# Designing a nanobody against a bacterial DUF3795 domain-containing protein

Our surface was a patch of helices and loops on a bacterial DUF3795 domain-containing protein. It offered the binder, a nanobody, a helical tryptophan, a loop bearing lysine, tyrosine and threonine, and a second loop with another tyrosine. Every structure and binding outcome here was computed, not measured.

The target sequence: MEFKYDAYCGLYCGACGVLIANERDKLEELAKAWKVEPEKLECHGCKSETSSSFCVSCNIRSCAESKDIDFCFQCEQFPCTRLVEFKNDKYTHHSIILRNLAFIRDKGVGEWLEEQRIRWSCPSCGERFSWYDEICKKCGRKLHNCVNDLKTVQHFEKTEGEPQ

The starting nanobody: EVQLLESGGGLVQPGGSLRLSCAASGRVTRINYGAWFRQAPGKERELVSEIKNDGSTKYADSVKGRFTISRDNSKNTLYLQMNSLKPEDTAVYYCNAAVVVYVGELDYWGQGTLVTVSS

A model of the two together, with the target as the first chain:
């Protein structure tokens, strides 16, 4: 079974704690911590045949699939109200999606995936980390996670042309 | 198990002050998004205030200048400082938060705390 790390909305699934738990056979531990059944946490990525209960009802995914597009920037309505509301919702890791989509549009998904793999690897030891990790599990280094990214996202959107 | 536990409600005279607290218990790393809602008898639940992931705040027009939301992640607690209270502020106040639990961010609600503003 293949893991897929790009998403229609611009999320990088390779930094998702749910996906990482799938890759490392840690679903039971995650299920216990979150008080959900392990089968609801099975996920190989947004564009894979297996996605978690958080993704199965995603209206951005459903919309992109119905339009047969690979990324929301390919839609004539981009960035639509639905996408902007998702970016600005209560979940911190959604805040970066427009920056990611701009990178994918300008540089291609292959280059973006390599940049994201490096971005979500500990700069001291290379250990992969998820969006909300504060401390590297391997070496103890303090990490720059999605919460730390908020200021960078705001600067990028002002200089790269926010959607109108 | 993660729970949001409100406290600080009660009976207060018009013009008085109360400070509501909402403590996240359990294995919680931090609170990223926080909000207070209220529901008066016979009315729909309404947003009172929110503190967003970047620290920016928003207030309902009816409470601007009187209420202050804050967040203390050393205690995993949200606060609502309510000053210059009016009888129309009488409601059950609910805490809502997106909190980091293990490797993800999950949404929780408290059970509510009653605020009564009355002579």
């Amino acid at each position: 079974m293949e893991f897929k790390y790009d998403a229609y909305c611009g999320l990088y699934c390779g930094a998702c704690g749910v996906l990482i738990a799938n890759e490392r056979d840690k679903l039971e531990e995650l299920a216990k911590a979150w008080k959900v059944e392990p089968e609801k946490l099975e996920c190989h990525g947004c564009k894979s045949e297996t996605s978690s209960s958080f993704c199965v009802s995603c209206n951005i995914r459903s919309c992109a699939e119905s339009k047969d597009i690979d990324f929301c920037f390919q839609c004539e309505q981009f960035p639509c109200t639905r996408l902007v509301e998702f970016k600005n919702d209560k979940y911190t890791h959604h805040s970066i999606i427009l920056r990611n989509l701009a990178f994918i549009r300008d540089k291609g998904v292959g280059e973006w995936l390599e940049e994201q793999r490096i971005r979500w690897s500990c700069p001291s030891c290379g250990e992969r980390f998820s969006w909300y990790d504060e401390i590297c599990k391997k070496c103890g280094r303090k990490l720059h996670n999605c919460v730390n990214d908020l200021k960078t996202v705001q600067h990028f959107e002002k200089t790269e042309g926010e959607p109108q | 198990e993660v729970q949001l536990l409100e406290s600080g409600g009660g009976l207060v005279q018009p013009g008085g002050s109360l400070r509501l607290s909402c403590a996240a218990s359990g294995r919680v790393t931090r609170i990223n998004y926080g909000a207070w809602f209220r529901q008066a008898p016979g009315k729909e639940r309404e947003l009172v205030s929110e503190i967003k992931n970047d620290g920016s705040t928003k207030y309902a027009d009816s409470v601007k200048g009187r209420f202050t939301i804050s967040r203390d992640n050393s205690k995993n607690t949200l606060y609502l400082q309510m000053n210059s209270l009016k009888p129309e502020d009488t409601a059950v106040y609910y805490c809502n938060a997106a909190v980091v639990v293990y490797v993800g961010e999950l949404d929780y609600w408290g059970q509510g705390t009653l605020v009564t503003v009355s002579s």

Numbering runs sequentially along each chain, without an antibody scheme, and all changes were made in the binder.

Round 1. With p.Val100Ile and p.Gly104Asn, the predicted interaction lost much of its strength against the starting design. In CDR3, Val100 had rested on target Tyr132, while Gly104 grazed target Trp34 and Tyr132. The variant could not be placed reliably, so crowding was only a possible explanation.

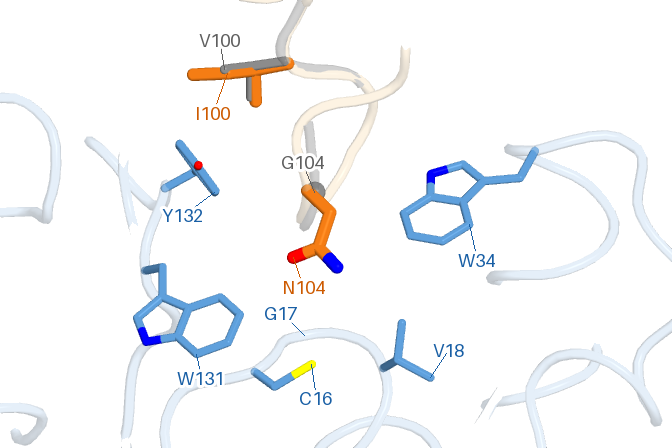
Here are p.Gly104Asn and p.Val100Ile near target Trp34 and Tyr132, with old side chains gray, new ones orange and target residues blue. In every panel, a dashed line is a polar contact in that particular model; the discussion ignores those that don't recur across predictions.

Round 2. As a result of p.Val100Met and p.Val103Asn, predicted affinity fell sharply. The two valines had lain against target Tyr132 and Gly17, respectively. A flexible methionine or a polar asparagine may have fitted those contacts poorly, though no dependable complex emerged to show it.

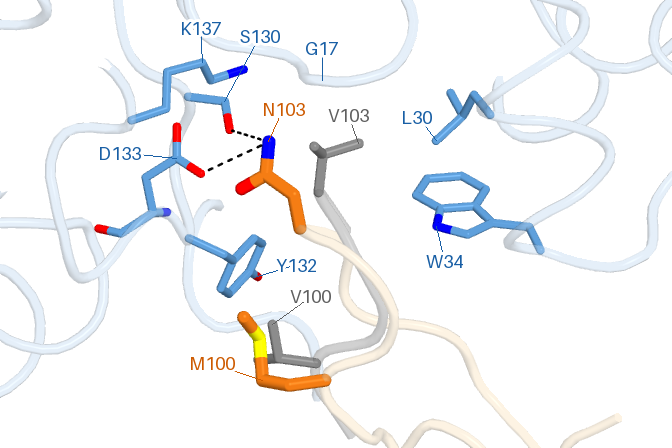
This view shows p.Val103Asn and p.Val100Met with target Gly17, Leu30 and Tyr132.

Round 3. Relative to the current lead, still the starting design, p.Tyr33His with p.Gly104Val seemed to strongly disfavor complex formation in the model. Tyr33, in CDR1, had leaned on target Lys90. Histidine offered a smaller ring and valine restricted a backbone that glycine had left free, and either might explain why the binder's position became uncertain.

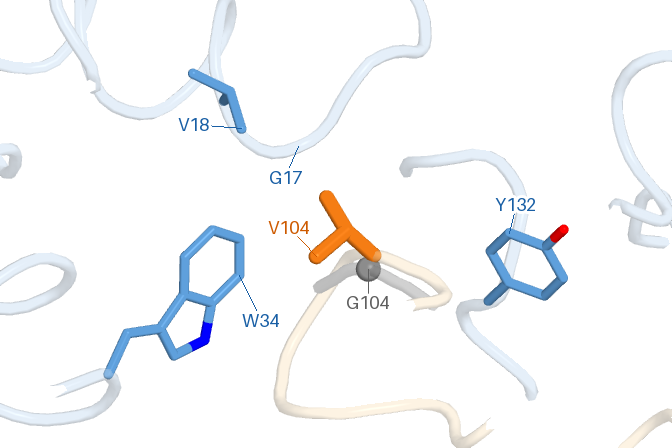
The p.Gly104Val change appears beside target Trp34 and Tyr132.

Round 4. Think of p.Tyr33Glu with p.Asn96Glu as a large downgrade to predicted binding. Both original residues had engaged target Lys90, Asn96 through a hydrogen bond. Acids beside a lysine might sound attractive, but these yielded no credible complex, suggesting that shape mattered more than added charge.

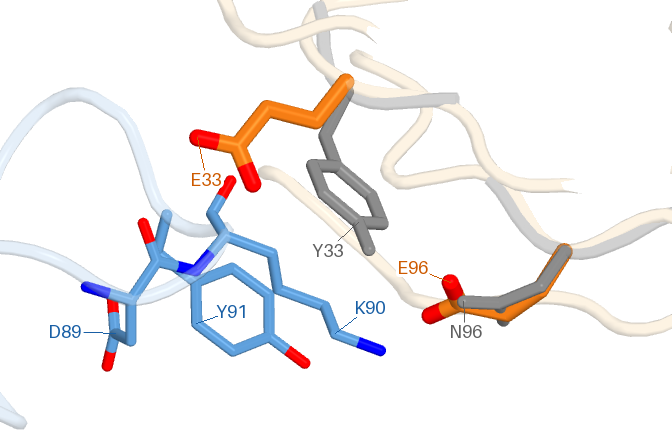
Overlaid on the earlier pose, p.Tyr33Glu and p.Asn96Glu appear with target Asp89, Lys90 and Tyr91.

Round 5. In the variant carrying p.Asn53Met, p.Asn96Gln, p.Val100Arg and p.Glu105Ala, the modelled interaction was greatly weakened. Binder Asn53 had hydrogen-bonded to the target's Lys90 backbone and Thr92, and binder Glu105 to target Thr92 and Tyr132. Methionine and alanine lacked those polar groups, a plausible cost, although four simultaneous changes obscured the cause.

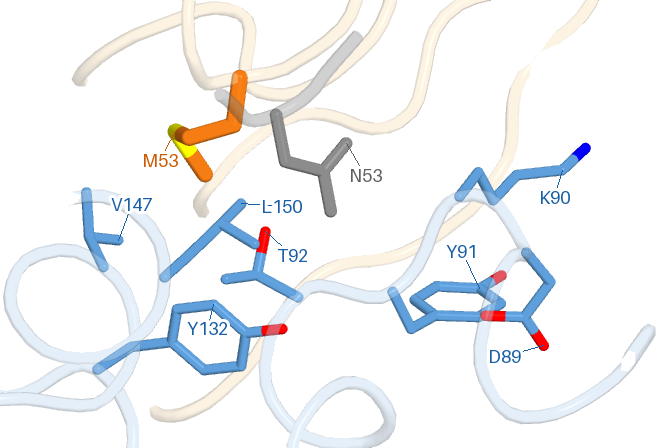
Here p.Asn53Met is drawn with target Lys90, Thr92 and Leu150.

Round 6. The variant with p.Tyr33Arg, p.Val100Tyr, p.Gly104Leu and p.Asp107Thr, set against the current lead, was a far weaker predicted binder. Binder Asp107 had formed a salt bridge with target Lys90. Arginine near that lysine, or extra bulk near target Tyr132, may have hurt, but the new contacts could not be established.

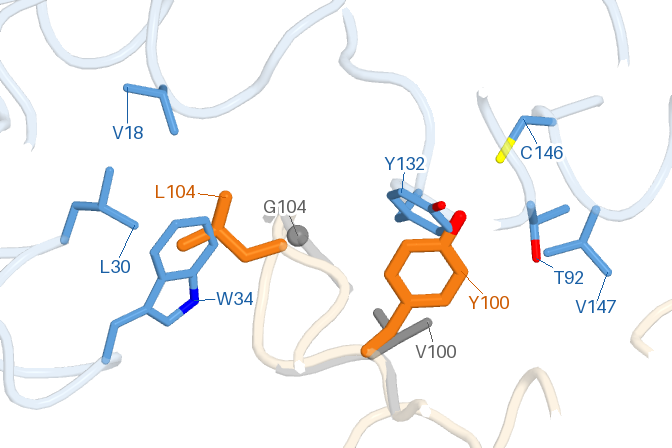
On the earlier pose, p.Gly104Leu and p.Val100Tyr are shown with target Trp34 and Tyr132.

Round 7. With p.Asn96Leu, p.Tyr102Ile, p.Val103Glu and p.Gly104Asn, the computed interaction lost a great deal of strength. Binder Tyr102 had lain along target Glu29, Leu30 and Ala33, hydrogen-bonding to the glutamate. Isoleucine's side chain could not supply that bond, nor leucine's the bond to target Lys90, which perhaps contributed.

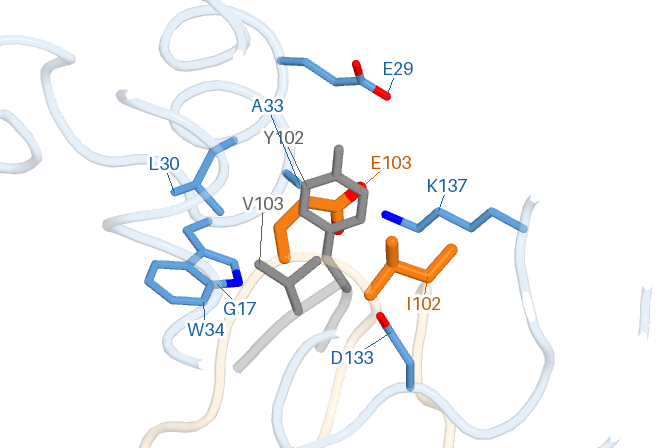
The earlier pose frames p.Val103Glu and p.Tyr102Ile with target Gly17, Glu29, Leu30 and Ala33.

Round 8. As a result of p.Thr29Glu, p.Asp54Trp, p.Val103Leu and p.Asp107Ala, predicted affinity increased, and all four were carried forward. In CDR2, Trp54 met target Asn88 and His155, where aspartate had touched target Leu150 and hydrogen-bonded to Gln154. Leu103 reached target Leu30 instead of Gly17, and Ala107 traded the salt bridge for contact with target Tyr91. A backbone hydrogen bond to target Trp34 shifted from binder Val101 to Tyr102. Better packing may have outweighed placing binder Glu29 near the like-charged target Glu134, but no single change could be credited.

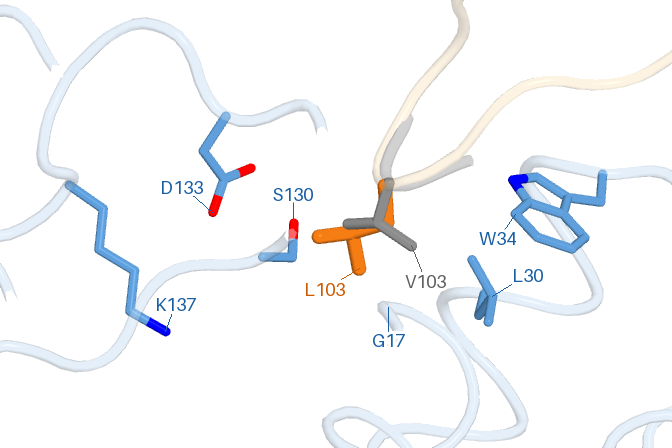
The p.Val103Leu change is shown among target Gly17, Leu30 and Trp34.

Round 9. Relative to this new lead, p.Trp54Gln with p.Leu106Trp seemed to heavily disfavor the modelled complex. The first removed the ring lying against target Asn88 and His155. The second put a large ring where leucine had fitted against target Trp34. Lost packing and crowding were both plausible, with no reliable structure to decide.

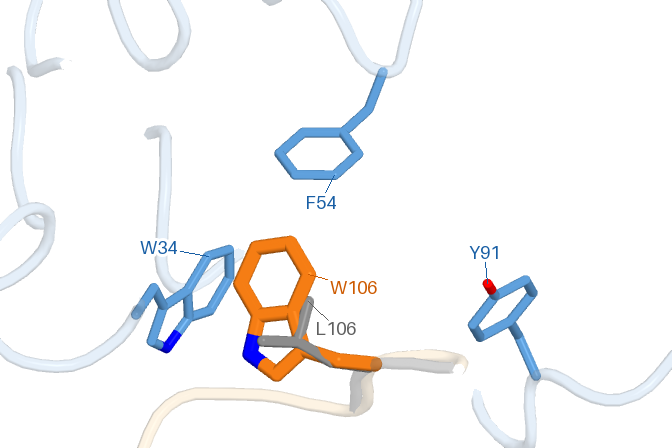
Placed on the earlier pose, p.Leu106Trp appears with target Trp34, Phe54 and Tyr91.

Round 10. The pair p.Asn96Ser and p.Val100Ile amounted to a steep downgrade in expected binding. Serine may have been too short to keep asparagine's bond to target Lys90, while isoleucine enlarged the side chain facing target Tyr132. The old contacts did not fully explain so large a loss from such modest changes.

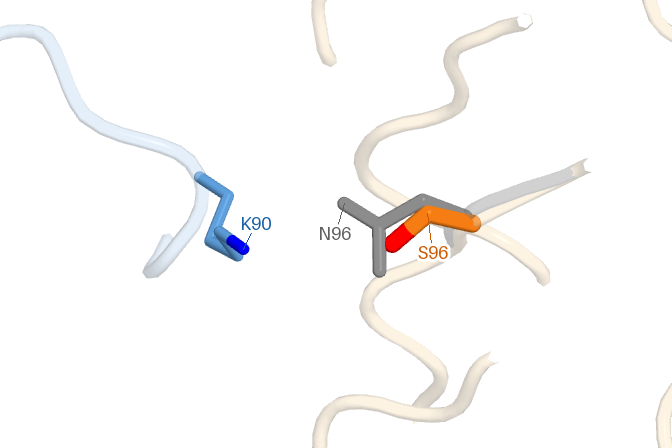
Here p.Asn96Ser is superimposed on the earlier pose beside target Lys90.

Round 11. In the variant with p.Trp54Phe, p.Leu103Phe, p.Gly104Tyr and p.Glu105Val, the predicted interaction was severely weakened. Valine could not reproduce glutamate's hydrogen bonds to target Thr92 and Tyr132, and two new rings entered the CDR3 stretch facing target Leu30 and Trp34. Either might have unsettled the loop.

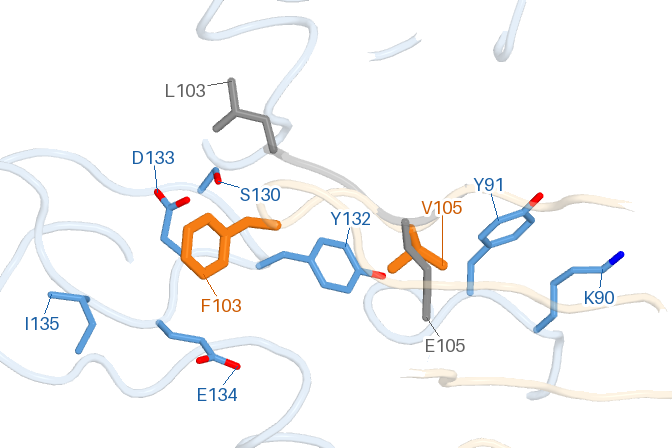
Set on the earlier pose, p.Leu103Phe and p.Glu105Val appear with target Tyr91, Tyr132 and Asp133.

Round 12. The variant with p.Ser56Asp and p.Ala107Val, set against the current lead, was a stronger predicted binder and took its place. Val107 kept alanine's contact with target Tyr91 and added target Lys90, whose long hydrocarbon stem can suit a nonpolar neighbor. Binder Asn53 also gained a hydrogen bond to the backbone of target Asp89. Ser56 had only brushed target Glu157, and Asp56 found no lasting partner, so valine looked the likelier contributor, though it was not tested alone.

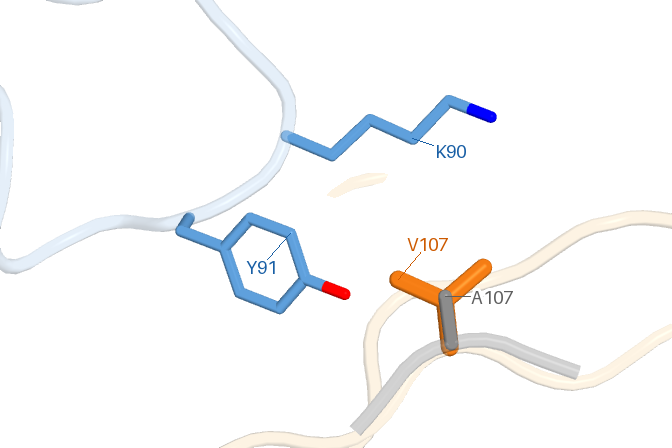
This view shows p.Ala107Val with target Lys90 and Tyr91.

Round 13. With p.Asn32Met, p.Tyr33Thr, p.Val100Thr and p.Leu106Phe, the modelled interaction fell far below the current lead in strength. Binder Asn32 had hydrogen-bonded to target Thr92, and the other three had rested on target Lys90, Tyr132 and Trp34, respectively. Disturbing all these regions together was probably too much.

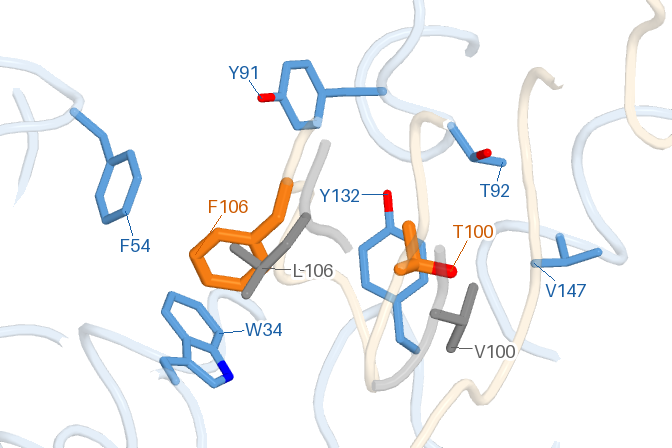
Mapped onto the earlier pose, p.Leu106Phe and p.Val100Thr are drawn with target Trp34 and Tyr132.

Round 14. Following p.Ala98Val and p.Leu103Phe, computed affinity dropped steeply. Binder Ala98 had sat against target Lys90, and Leu103 against target Leu30. Both replacements stayed hydrophobic but grew, hinting at limited room in at least one spot.

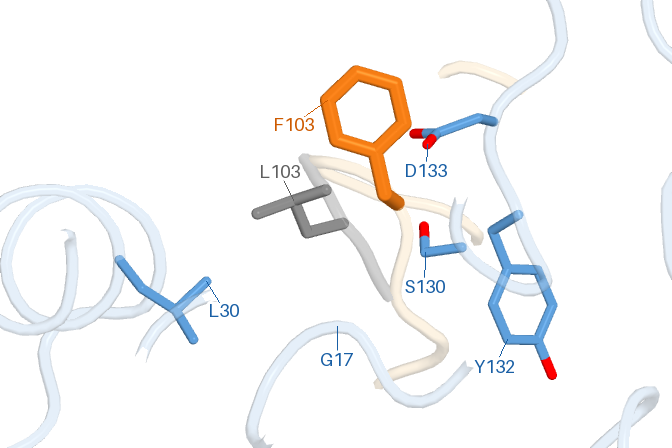
The p.Leu103Phe change is overlaid on the earlier pose with target Gly17, Leu30 and Tyr132.

Round 15. Relative to the current lead, p.Ala98Ile with p.Leu106Met was predicted to strongly disfavor complex formation. Isoleucine added bulk where alanine had met target Lys90, and methionine replaced the branched leucine on target Trp34. Without a trustworthy complex, poorer fit remained an inference.

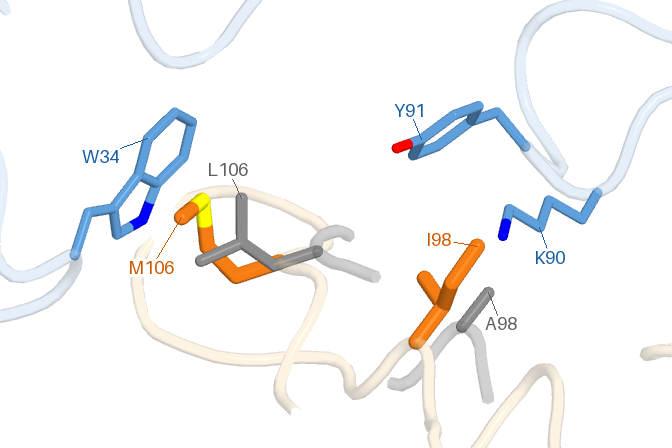
Here p.Ala98Ile and p.Leu106Met appear with target Trp34, Lys90 and Tyr91.

The best design came from round 12 and differed from the start by p.Thr29Glu, p.Asp54Trp, p.Ser56Asp, p.Val103Leu and p.Asp107Val. Its predicted binding was far better than the starting design's, with moderate confidence in the interface.

The final sequence: EVQLLESGGGLVQPGGSLRLSCAASGRVERINYGAWFRQAPGKERELVSEIKNWGDTKYADSVKGRFTISRDNSKNTLYLQMNSLKPEDTAVYYCNAAVVVYLGELVYWGQGTLVTVSS

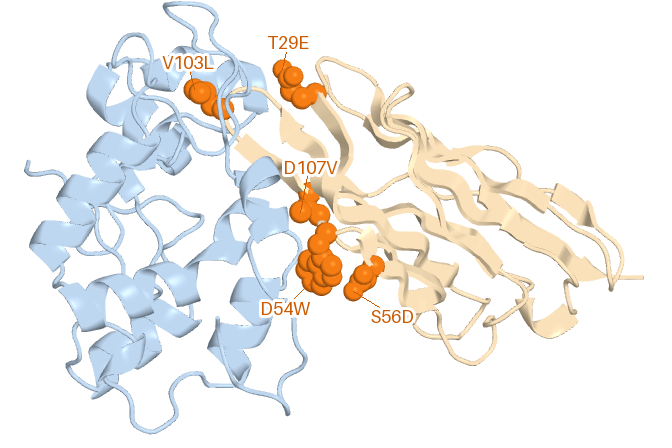
The whole final complex shows the target in pale blue, the binder in pale orange and the changed side chains as orange spheres.

So what did this target want? The predictions favored keeping a polar core: binder Asn32, Asn53 and Glu105 bonded to target Thr92, and Asn96 to target Lys90. Around it, they favored binder Tyr33 and a small Ala98 against that lysine, Val100 on target Tyr132, Val101 and Leu106 on target Trp34, and Tyr102 along the neighboring helix. The gains came with a large aromatic at binder position 54, leucine at 103 and a compact hydrophobe at 107, where a salt bridge was dispensable.

They disfavored variants that replaced binder Gly104 or Val100, stripped the core's hydrogen-bonding groups, enlarged Ala98, or put rings at 103 or 106. Those changes always came with others, so each is a caution rather than a proven rule.